Designing a minibinder against a lactate utilization protein

A phenylalanine on a strand, lying near a leucine and an isoleucine from a helix, marks the binding site on this lactate utilization protein from Eubacteriales. All structures and effects described here are computed predictions, not measurements, and real binding may differ.

Target sequence, possibly one domain of the protein: MDKNIESIILKRINRTAENLRKNNMEFHFAATRADVVKIVEGMLNKGDVVTHGGSMTLKQCNIPDLLNSGDYKYIDRSAVGEDKLEQLYRASFSADAYLTSANAITEDGVLYNVDGNSNRIAAIAYGPKSVIVIAGYNKIVKNLDDAIMRVKREAAPPNCERLNNATPCYNTGECISIKDNNKSIMCDGCSSEDRICCNYLVSAYQRHKNRIKVIIVGETLGY

Starting binder, 65 residues: GRRRRRRRMKRKDFKKYVDDAVDKAIEASEDGDDELASEYMAHAWLLATLYLNAPNKDEEIDFED

Structure prediction before any mutation:
Amino acid sequence: MDKNIESIILKRINRTAENLRKNNMEFHFAATRADVVKIVEGMLNKGDVVTHGGSMTLKQCNIPDLLNSGDYKYIDRSAVGEDKLEQLYRASFSADAYLTSANAITEDGVLYNVDGNSNRIAAIAYGPKSVIVIAGYNKIVKNLDDAIMRVKREAAPPNCERLNNATPCYNTGECISIKDNNKSIMCDGCSSEDRICCNYLVSAYQRHKNRIKVIIVGETLGY
Amino acid sequence: GRRRRRRRMKRKDFKKYVDDAVDKAIEASEDGDDELASEYMAHAWLLATLYLNAPNKDEEIDFED
């Protein structure tokens, strides 16, 4: 990568770290995806009840393998049938730690997440004693307006393709709500039955200091 | 080889060392020495990792020079 580009990425990461901390979130940096497991181990206690949302980033960082190591009480969604998923989702609200990614992280210290079923954003908002957010530096955006556009243009379409959802954004590569001026209102979207953009969580100033712990990784990860 | 010294300084003063390492990497890249530029940039990221993971501006950072 060009060294001038790396220099700018570092400046954006640093500004984001400062502002996340001002919002009472914990911040950690992992130079590579391989370093993430060690940081997460330091955040967990043996015997903790742990679970996570669905995320390509978590898979890329080998988080499921860590949680399945035998040191933790892992609520594993892959180990249950569809008929048990709702019970598992409800149990997640009592977890000691909930691991997830973010759809965007703003330089002014805000997390932005958009869900269909919404069990993930519900757990981020309340329930688990600790929330660990793991994201590649590609998730950093300037502000909330850019976060909204990132989801509509970059995150949701490939997620719909991965899930084989027949949404307009799957078909065209971007949200149908994007206007000619390359802007969109947060809650505008398609009317597809397969729509994955149903509930929106903006996590800003946190009353519970360090409940949300953010790990930025020095690689591009996820969507 | 180069002597390695253990040093300690406050986070706010350590930022200069991070910035310096980045500048050296860019300078080496401009000179066309891609191997040296990569070495300086790898070192810059090691220093940056220490800096980014220190939450308080008055926190002491231990490192090898």

That phenylalanine is the target's F29, which forms a hydrophobic patch with L10 and I13. The binder's second helix covers the patch with W45, A48, T49, L52 and N53. From its first helix, V22 meets target S7 and I26 meets target K3 and N4, while P55, in a loop, rests against target R21. Each variant is built on and compared with the baseline, the best design so far, which at first is the starting binder. Mutations always refer to the binder.

1. What does S38E/L52Y do, adding an acid and an aromatic ring to the second helix? Result: Predicted binding is much weaker. E38 forms a salt bridge with target K3, which serine only grazes. Y52 keeps the leucine's contacts, reaches target L10 and F27, and hydrogen bonds to the L10 backbone. However, binder W45 stops packing against target E6, and binder A48 loses L10. The larger ring may shift its helix, although the two mutations cannot be judged separately.

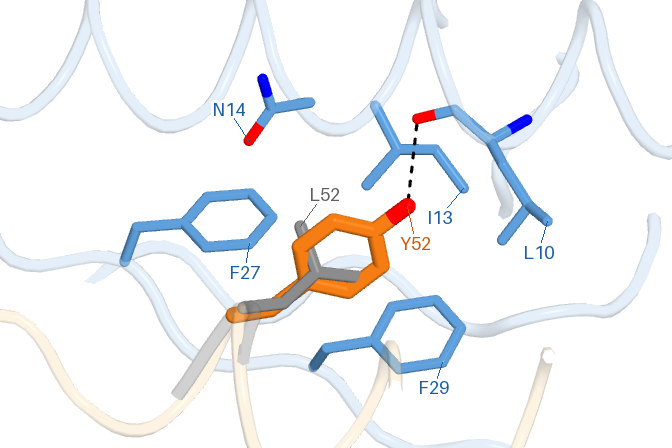
L52Y beside target L10, I13, N14, F27 and F29, with the old side chain gray, the new one orange and target residues blue. Throughout, dashed lines are the polar contacts of just the one model drawn; only those that persist from model to model count as bonds in the text.

2. How does the first helix respond to A25I/I26M? Result: The pair is predicted to be highly damaging. In the baseline, A25 brushes target K3, and I26 lies against K3 and N4. The variant cannot be placed reliably on the target, so its contacts are unknown. Extra bulk at 25 or a more flexible chain at 26 could be responsible.

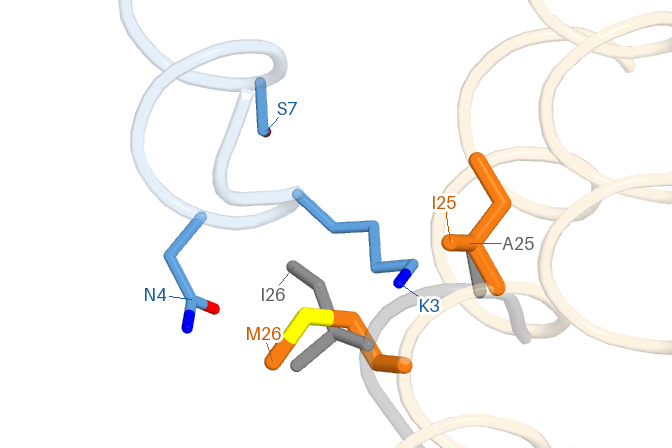
A25I and I26M with target K3, N4 and S7.

3. What follows from A48W/N53D, both in the second helix? Result: This is expected to be a far weaker binder. The small A48 fits against target L10, while N53 lies on target F29 and hydrogen bonds to its backbone. No dependable arrangement emerges for the variant. Tryptophan may be too large for the space, and aspartate replaces a neutral amide with a charge beside a hydrophobic patch.

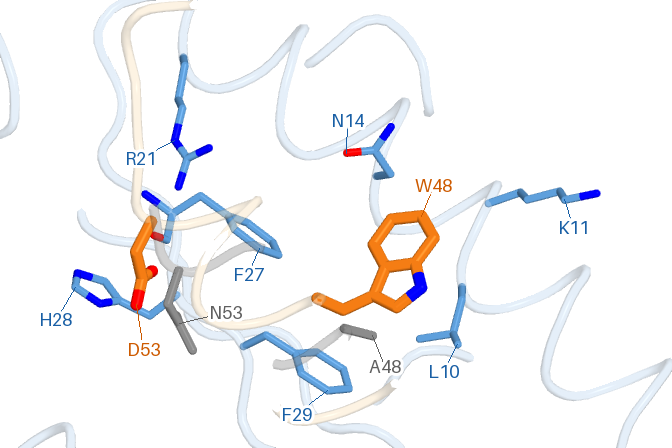
A48W and N53D with target residues including L10, N14, H28 and F29.

4. What if I26V/L52F shortens a side chain in the first helix and enlarges one in the second? Result: Predicted binding is much weaker. V26 only skims target K3 and N4, where isoleucine packs. F52 adds target L10 and F27, but binder W45 loses its packing on target E6, and binder A48 loses L10. The same losses accompany tyrosine in variant 1, suggesting that a ring at 52 gains contacts at its neighbours' expense.

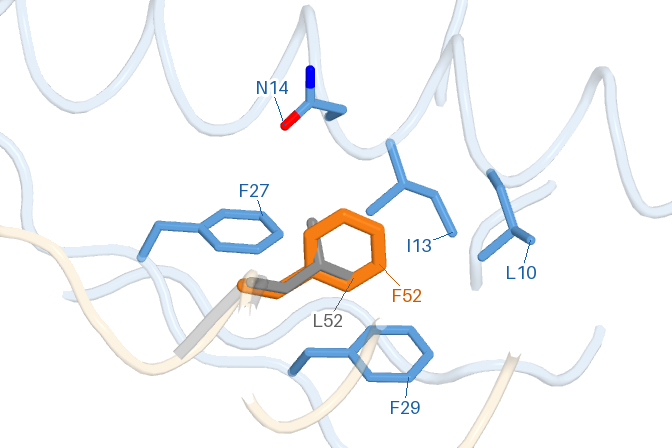
L52F among target L10, I13, N14, F27 and F29.

5. How does T49V/P55D fare, removing a hydroxyl from the second helix and putting an acid in the loop? Result: It is expected to be a weaker binder. V49 rests on target F29 just as threonine does. D55 trades proline's packing against target R21 for a salt bridge, and the backbone of binder A54 gains a hydrogen bond to R21. These contacts look favorable and do not explain the decline.

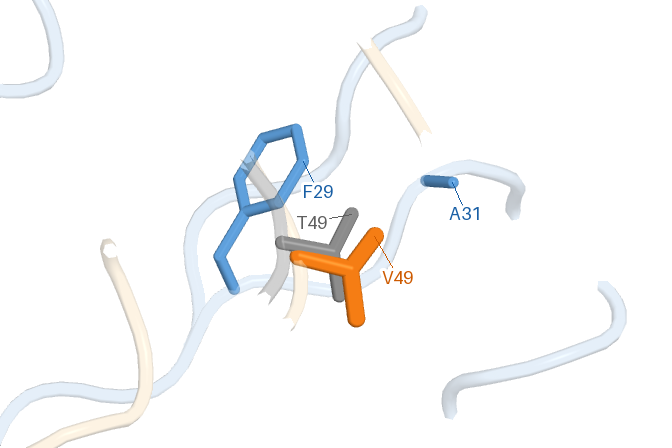
T49V next to target F29 and A31.

6. What comes of L52N/N53Q, at the end of the second helix? Result: The mutations are predicted to be severely damaging. Baseline L52 lies against target I13, N14 and F29, and N53 bonds to the F29 backbone. The variant finds no convincing position. Asparagine is plausibly too polar to replace leucine on this surface, and glutamine's extra carbon may misplace the amide at 53.

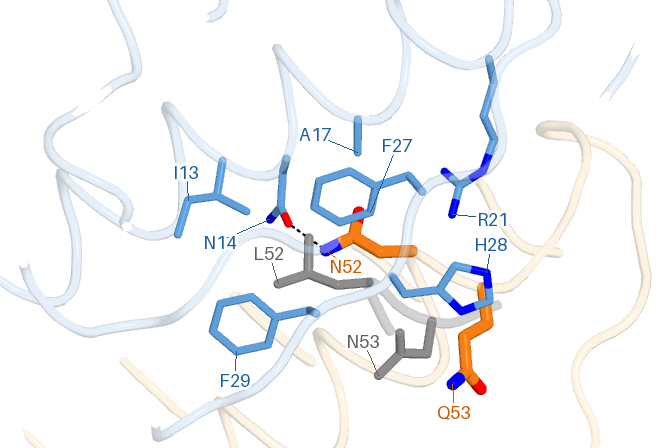
L52N and N53Q with target residues including I13, N14, R21 and F29.

7. What is the effect of I26T/P55A, with smaller residues in the first helix and the loop? Result: Predicted binding is far weaker. T26 retains only glancing contact with target K3, N4 and S7, and A55 scarcely reaches target R21. A new backbone hydrogen bond from binder A54 to R21 apparently fails to make up for the packing that isoleucine and proline supply.

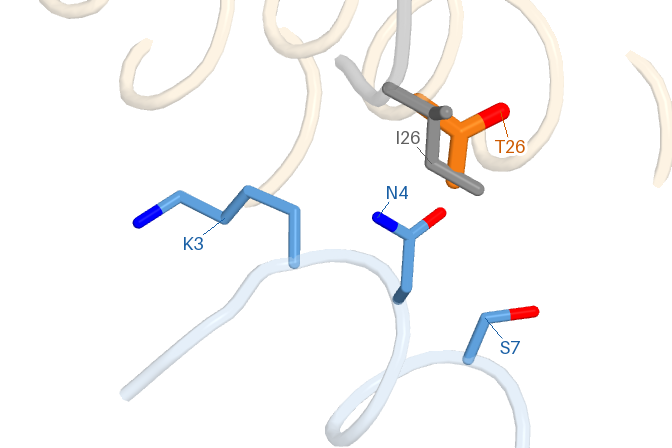
I26T beside target K3, N4 and S7.

8. Where does V22P/L52F, with a mutation in each helix, leave the design? Result: A much weaker binder is expected. In the baseline, V22 sits on target S7 and L52 on the hydrophobic patch, but the variant's placement is too uncertain to read. Proline lacks the backbone hydrogen a helix relies on and may distort this one. F52, also present in variant 4, may contribute.

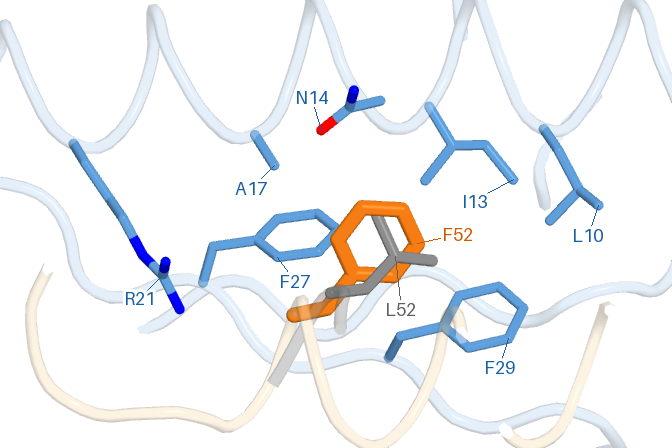
L52F with target residues including L10, I13, F27 and F29.

9. What about S29G/A54W, placing glycine in the first helix and tryptophan in the loop? Result: This combination is predicted to be very damaging. G29 gives up serine's faint contact with target K3, and W54, despite its size, only brushes target R21, as alanine does. Binder R11 gains a hydrogen bond to target N14, while binder P55 loses its packing on R21. A looser helix or a displaced loop could account for the outcome.

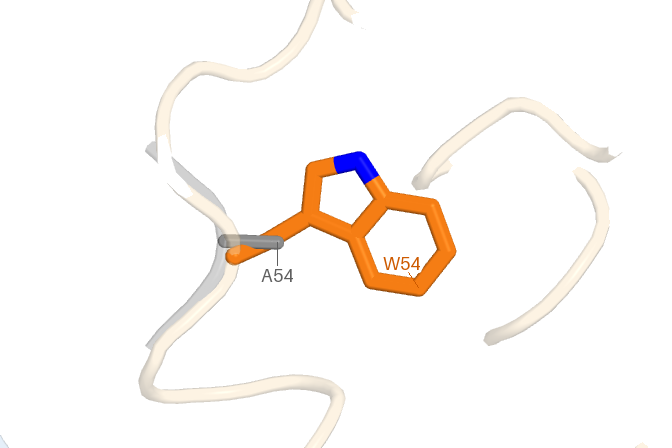
A54W, with no target residue near enough to be drawn.

10. What happens with R11S/N53L, which removes a charge from the first helix and an amide from the second? Result: Predicted binding is much weaker. Binder R11 lies near target R21, another positive residue, so serine should ease that repulsion. Leucine, however, cannot make the side-chain hydrogen bond that N53 offers the target's F29 backbone. That loss is a plausible cause, but no trustworthy complex is available to check it.

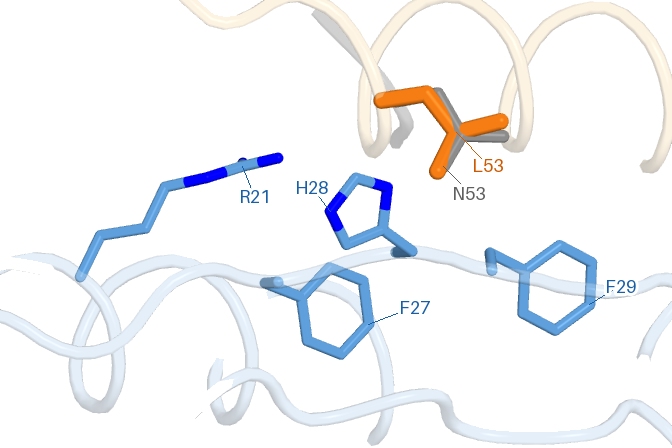
N53L, overlaid on the baseline's pose, with target R21, F27, H28 and F29.

11. How does the second helix take the adjacent mutations L52Y/N53M? Result: The variant is expected to be a far weaker binder. Both original residues contact target F29, and their replacements yield no well-defined binding position. Tyrosine may crowd the patch, and methionine cannot reproduce asparagine's bond to the strand.

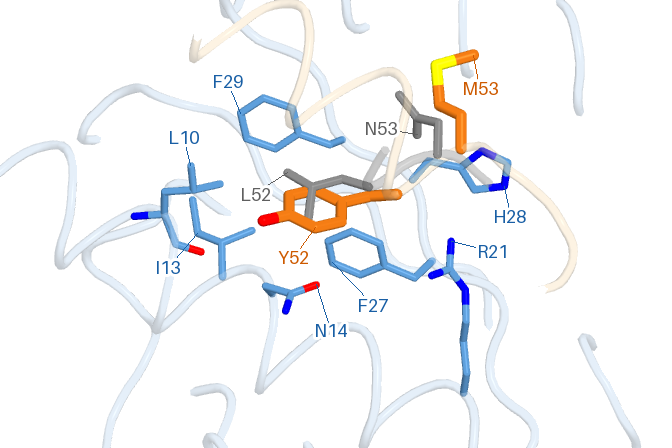
L52Y and N53M, superimposed on the baseline's pose, with target residues including L10, I13, F27 and F29.

12. What does trimming both helices with I26V/N53G do? Result: It is predicted to be strongly damaging. Valine shortens the side chain that meets target K3 and N4, and glycine removes the one that bonds to target F29. Where the variant sits is unresolved. Either loss could matter, as could glycine's tendency to loosen a helix.

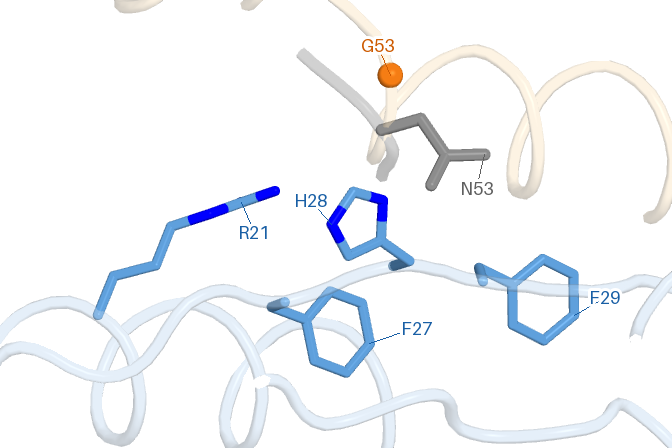
N53G, laid over the baseline's pose, with target R21, F27, H28 and F29.

13. What follows when V22F/S38D puts a ring on the first helix and an acid on the second? Result: Predicted binding is stronger, and this variant becomes the baseline. Where valine meets only target S7, F22 spans E6, S7 and L10. D38 turns a faint contact with target K3 into a salt bridge, and binder L52 now reaches L10 too. The ring probably extends the hydrophobic cover while the acid complements the lysine, but neither is tested alone. Variant 1 also forms a salt bridge from 38, so that bond is no guarantee of improvement.

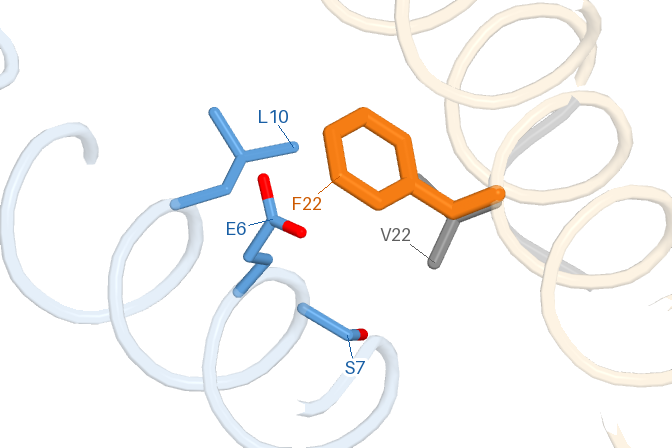
V22F with target E6, S7 and L10.

14. How does R11K/A37G fare, exchanging basic residues in the first helix and removing a methyl from the second? Result: The pair is predicted to be advantageous, and it joins V22F/S38D in the baseline. The mutated positions explain little: binder K11 remains near the like charge of target R21, and G37, like alanine, hardly reaches target K3. Elsewhere, binder S29 now packs against K3 and hydrogen bonds to it, and binder A54 gains a backbone hydrogen bond to R21 as binder P55 loses its packing there. A small repositioning of the binder may underlie the gain.

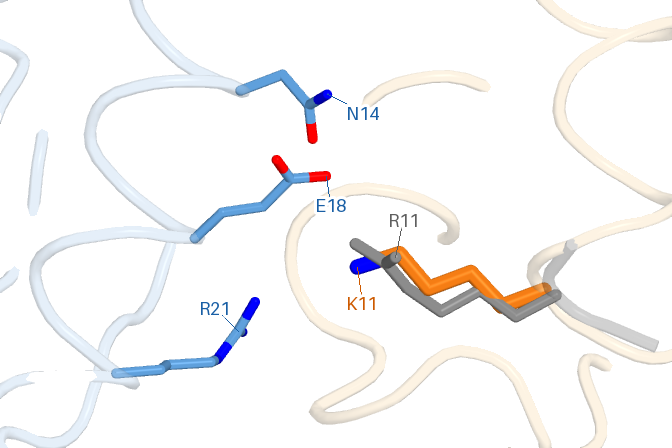
R11K near target N14, E18 and R21.

15. What comes of F22Y/Y51H, which alters an aromatic residue in each helix? Result: Predicted binding is much weaker. In the current baseline, F22 lies on target S7 and L10, whereas Y22 keeps only L10. H51, like tyrosine, just grazes target N14. Binder I26 loses target N4, although binder L52 gains target F27. The added hydroxyl may unseat the first helix, but an effect of histidine cannot be excluded.

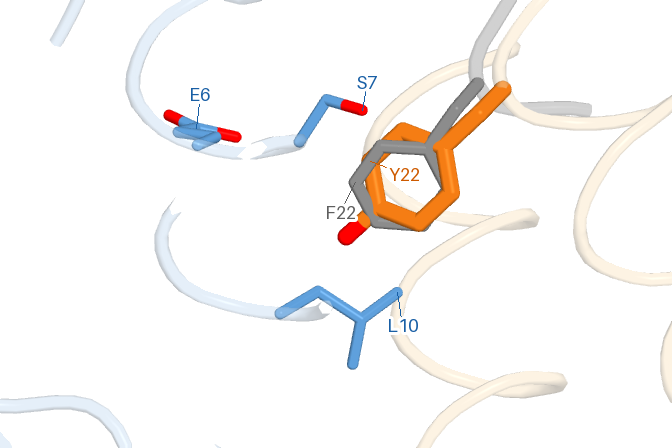
F22Y with target E6, S7 and L10.

16. What if I26Q/A54T brings polar side chains to the first helix and the loop? Result: This is expected to be a weaker binder. Q26 still lies against target K3 and replaces packing on target N4 with a hydrogen bond. T54 loses alanine's backbone bond to target R21, while binder P55 regains its packing there. The new polar contact may not repay what is lost at either position.

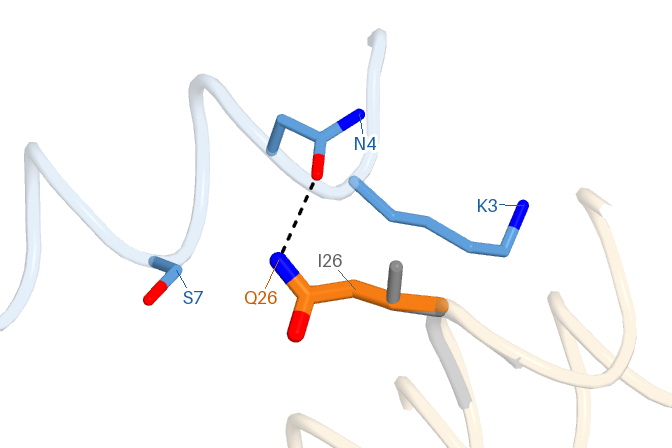
I26Q beside target K3, N4 and S7.

The best design overall is variant 14, which carries R11K/V22F/A37G/S38D. Its predicted binding is much stronger than that of the starting binder, and its interface is modelled with confidence.

Final sequence: GRRRRRRRMKKKDFKKYVDDAFDKAIEASEDGDDELGDEYMAHAWLLATLYLNAPNKDEEIDFED

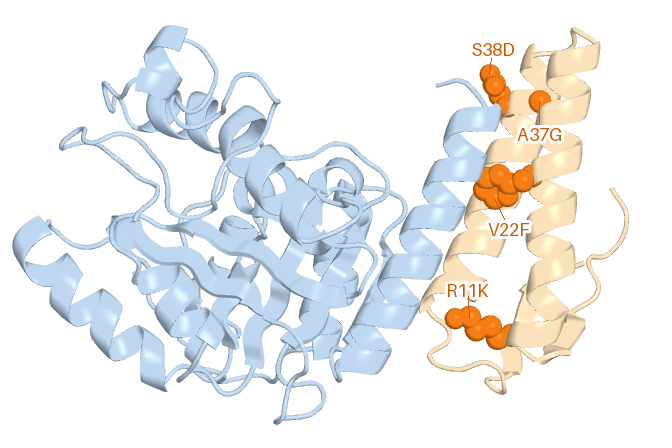
The whole final complex, with the target pale blue, the binder pale orange and side chains that differ from the start as orange spheres.

What, then, does this target want from a binder? The predictions favor closely fitted hydrophobic cover over target L10, I13 and F29, supplied by the binder's F22, W45, small A48, T49 and L52. They also favor asparagine at binder position 53 to bond with the F29 backbone, and isoleucine at 26 against target K3 and N4. Around that core, polar groups find partners: binder D38 and S29 engage target K3, binder W45 bonds to target E6, and the binder backbone at 52 and 54 meets target R21. Binder M41 adds packing against K3 and E6.

Because the mutations come in pairs, what to avoid is an inference. The predictions disfavor variants that replace binder N53, put a ring or a polar residue at 52, or exchange I26 for something shorter, more flexible or more polar. Tryptophan at 48 or 54 and proline or tyrosine at 22 are also suspect, on thinner evidence. Overall, they favor new contacts that leave the existing packing on the hydrophobic patch in place.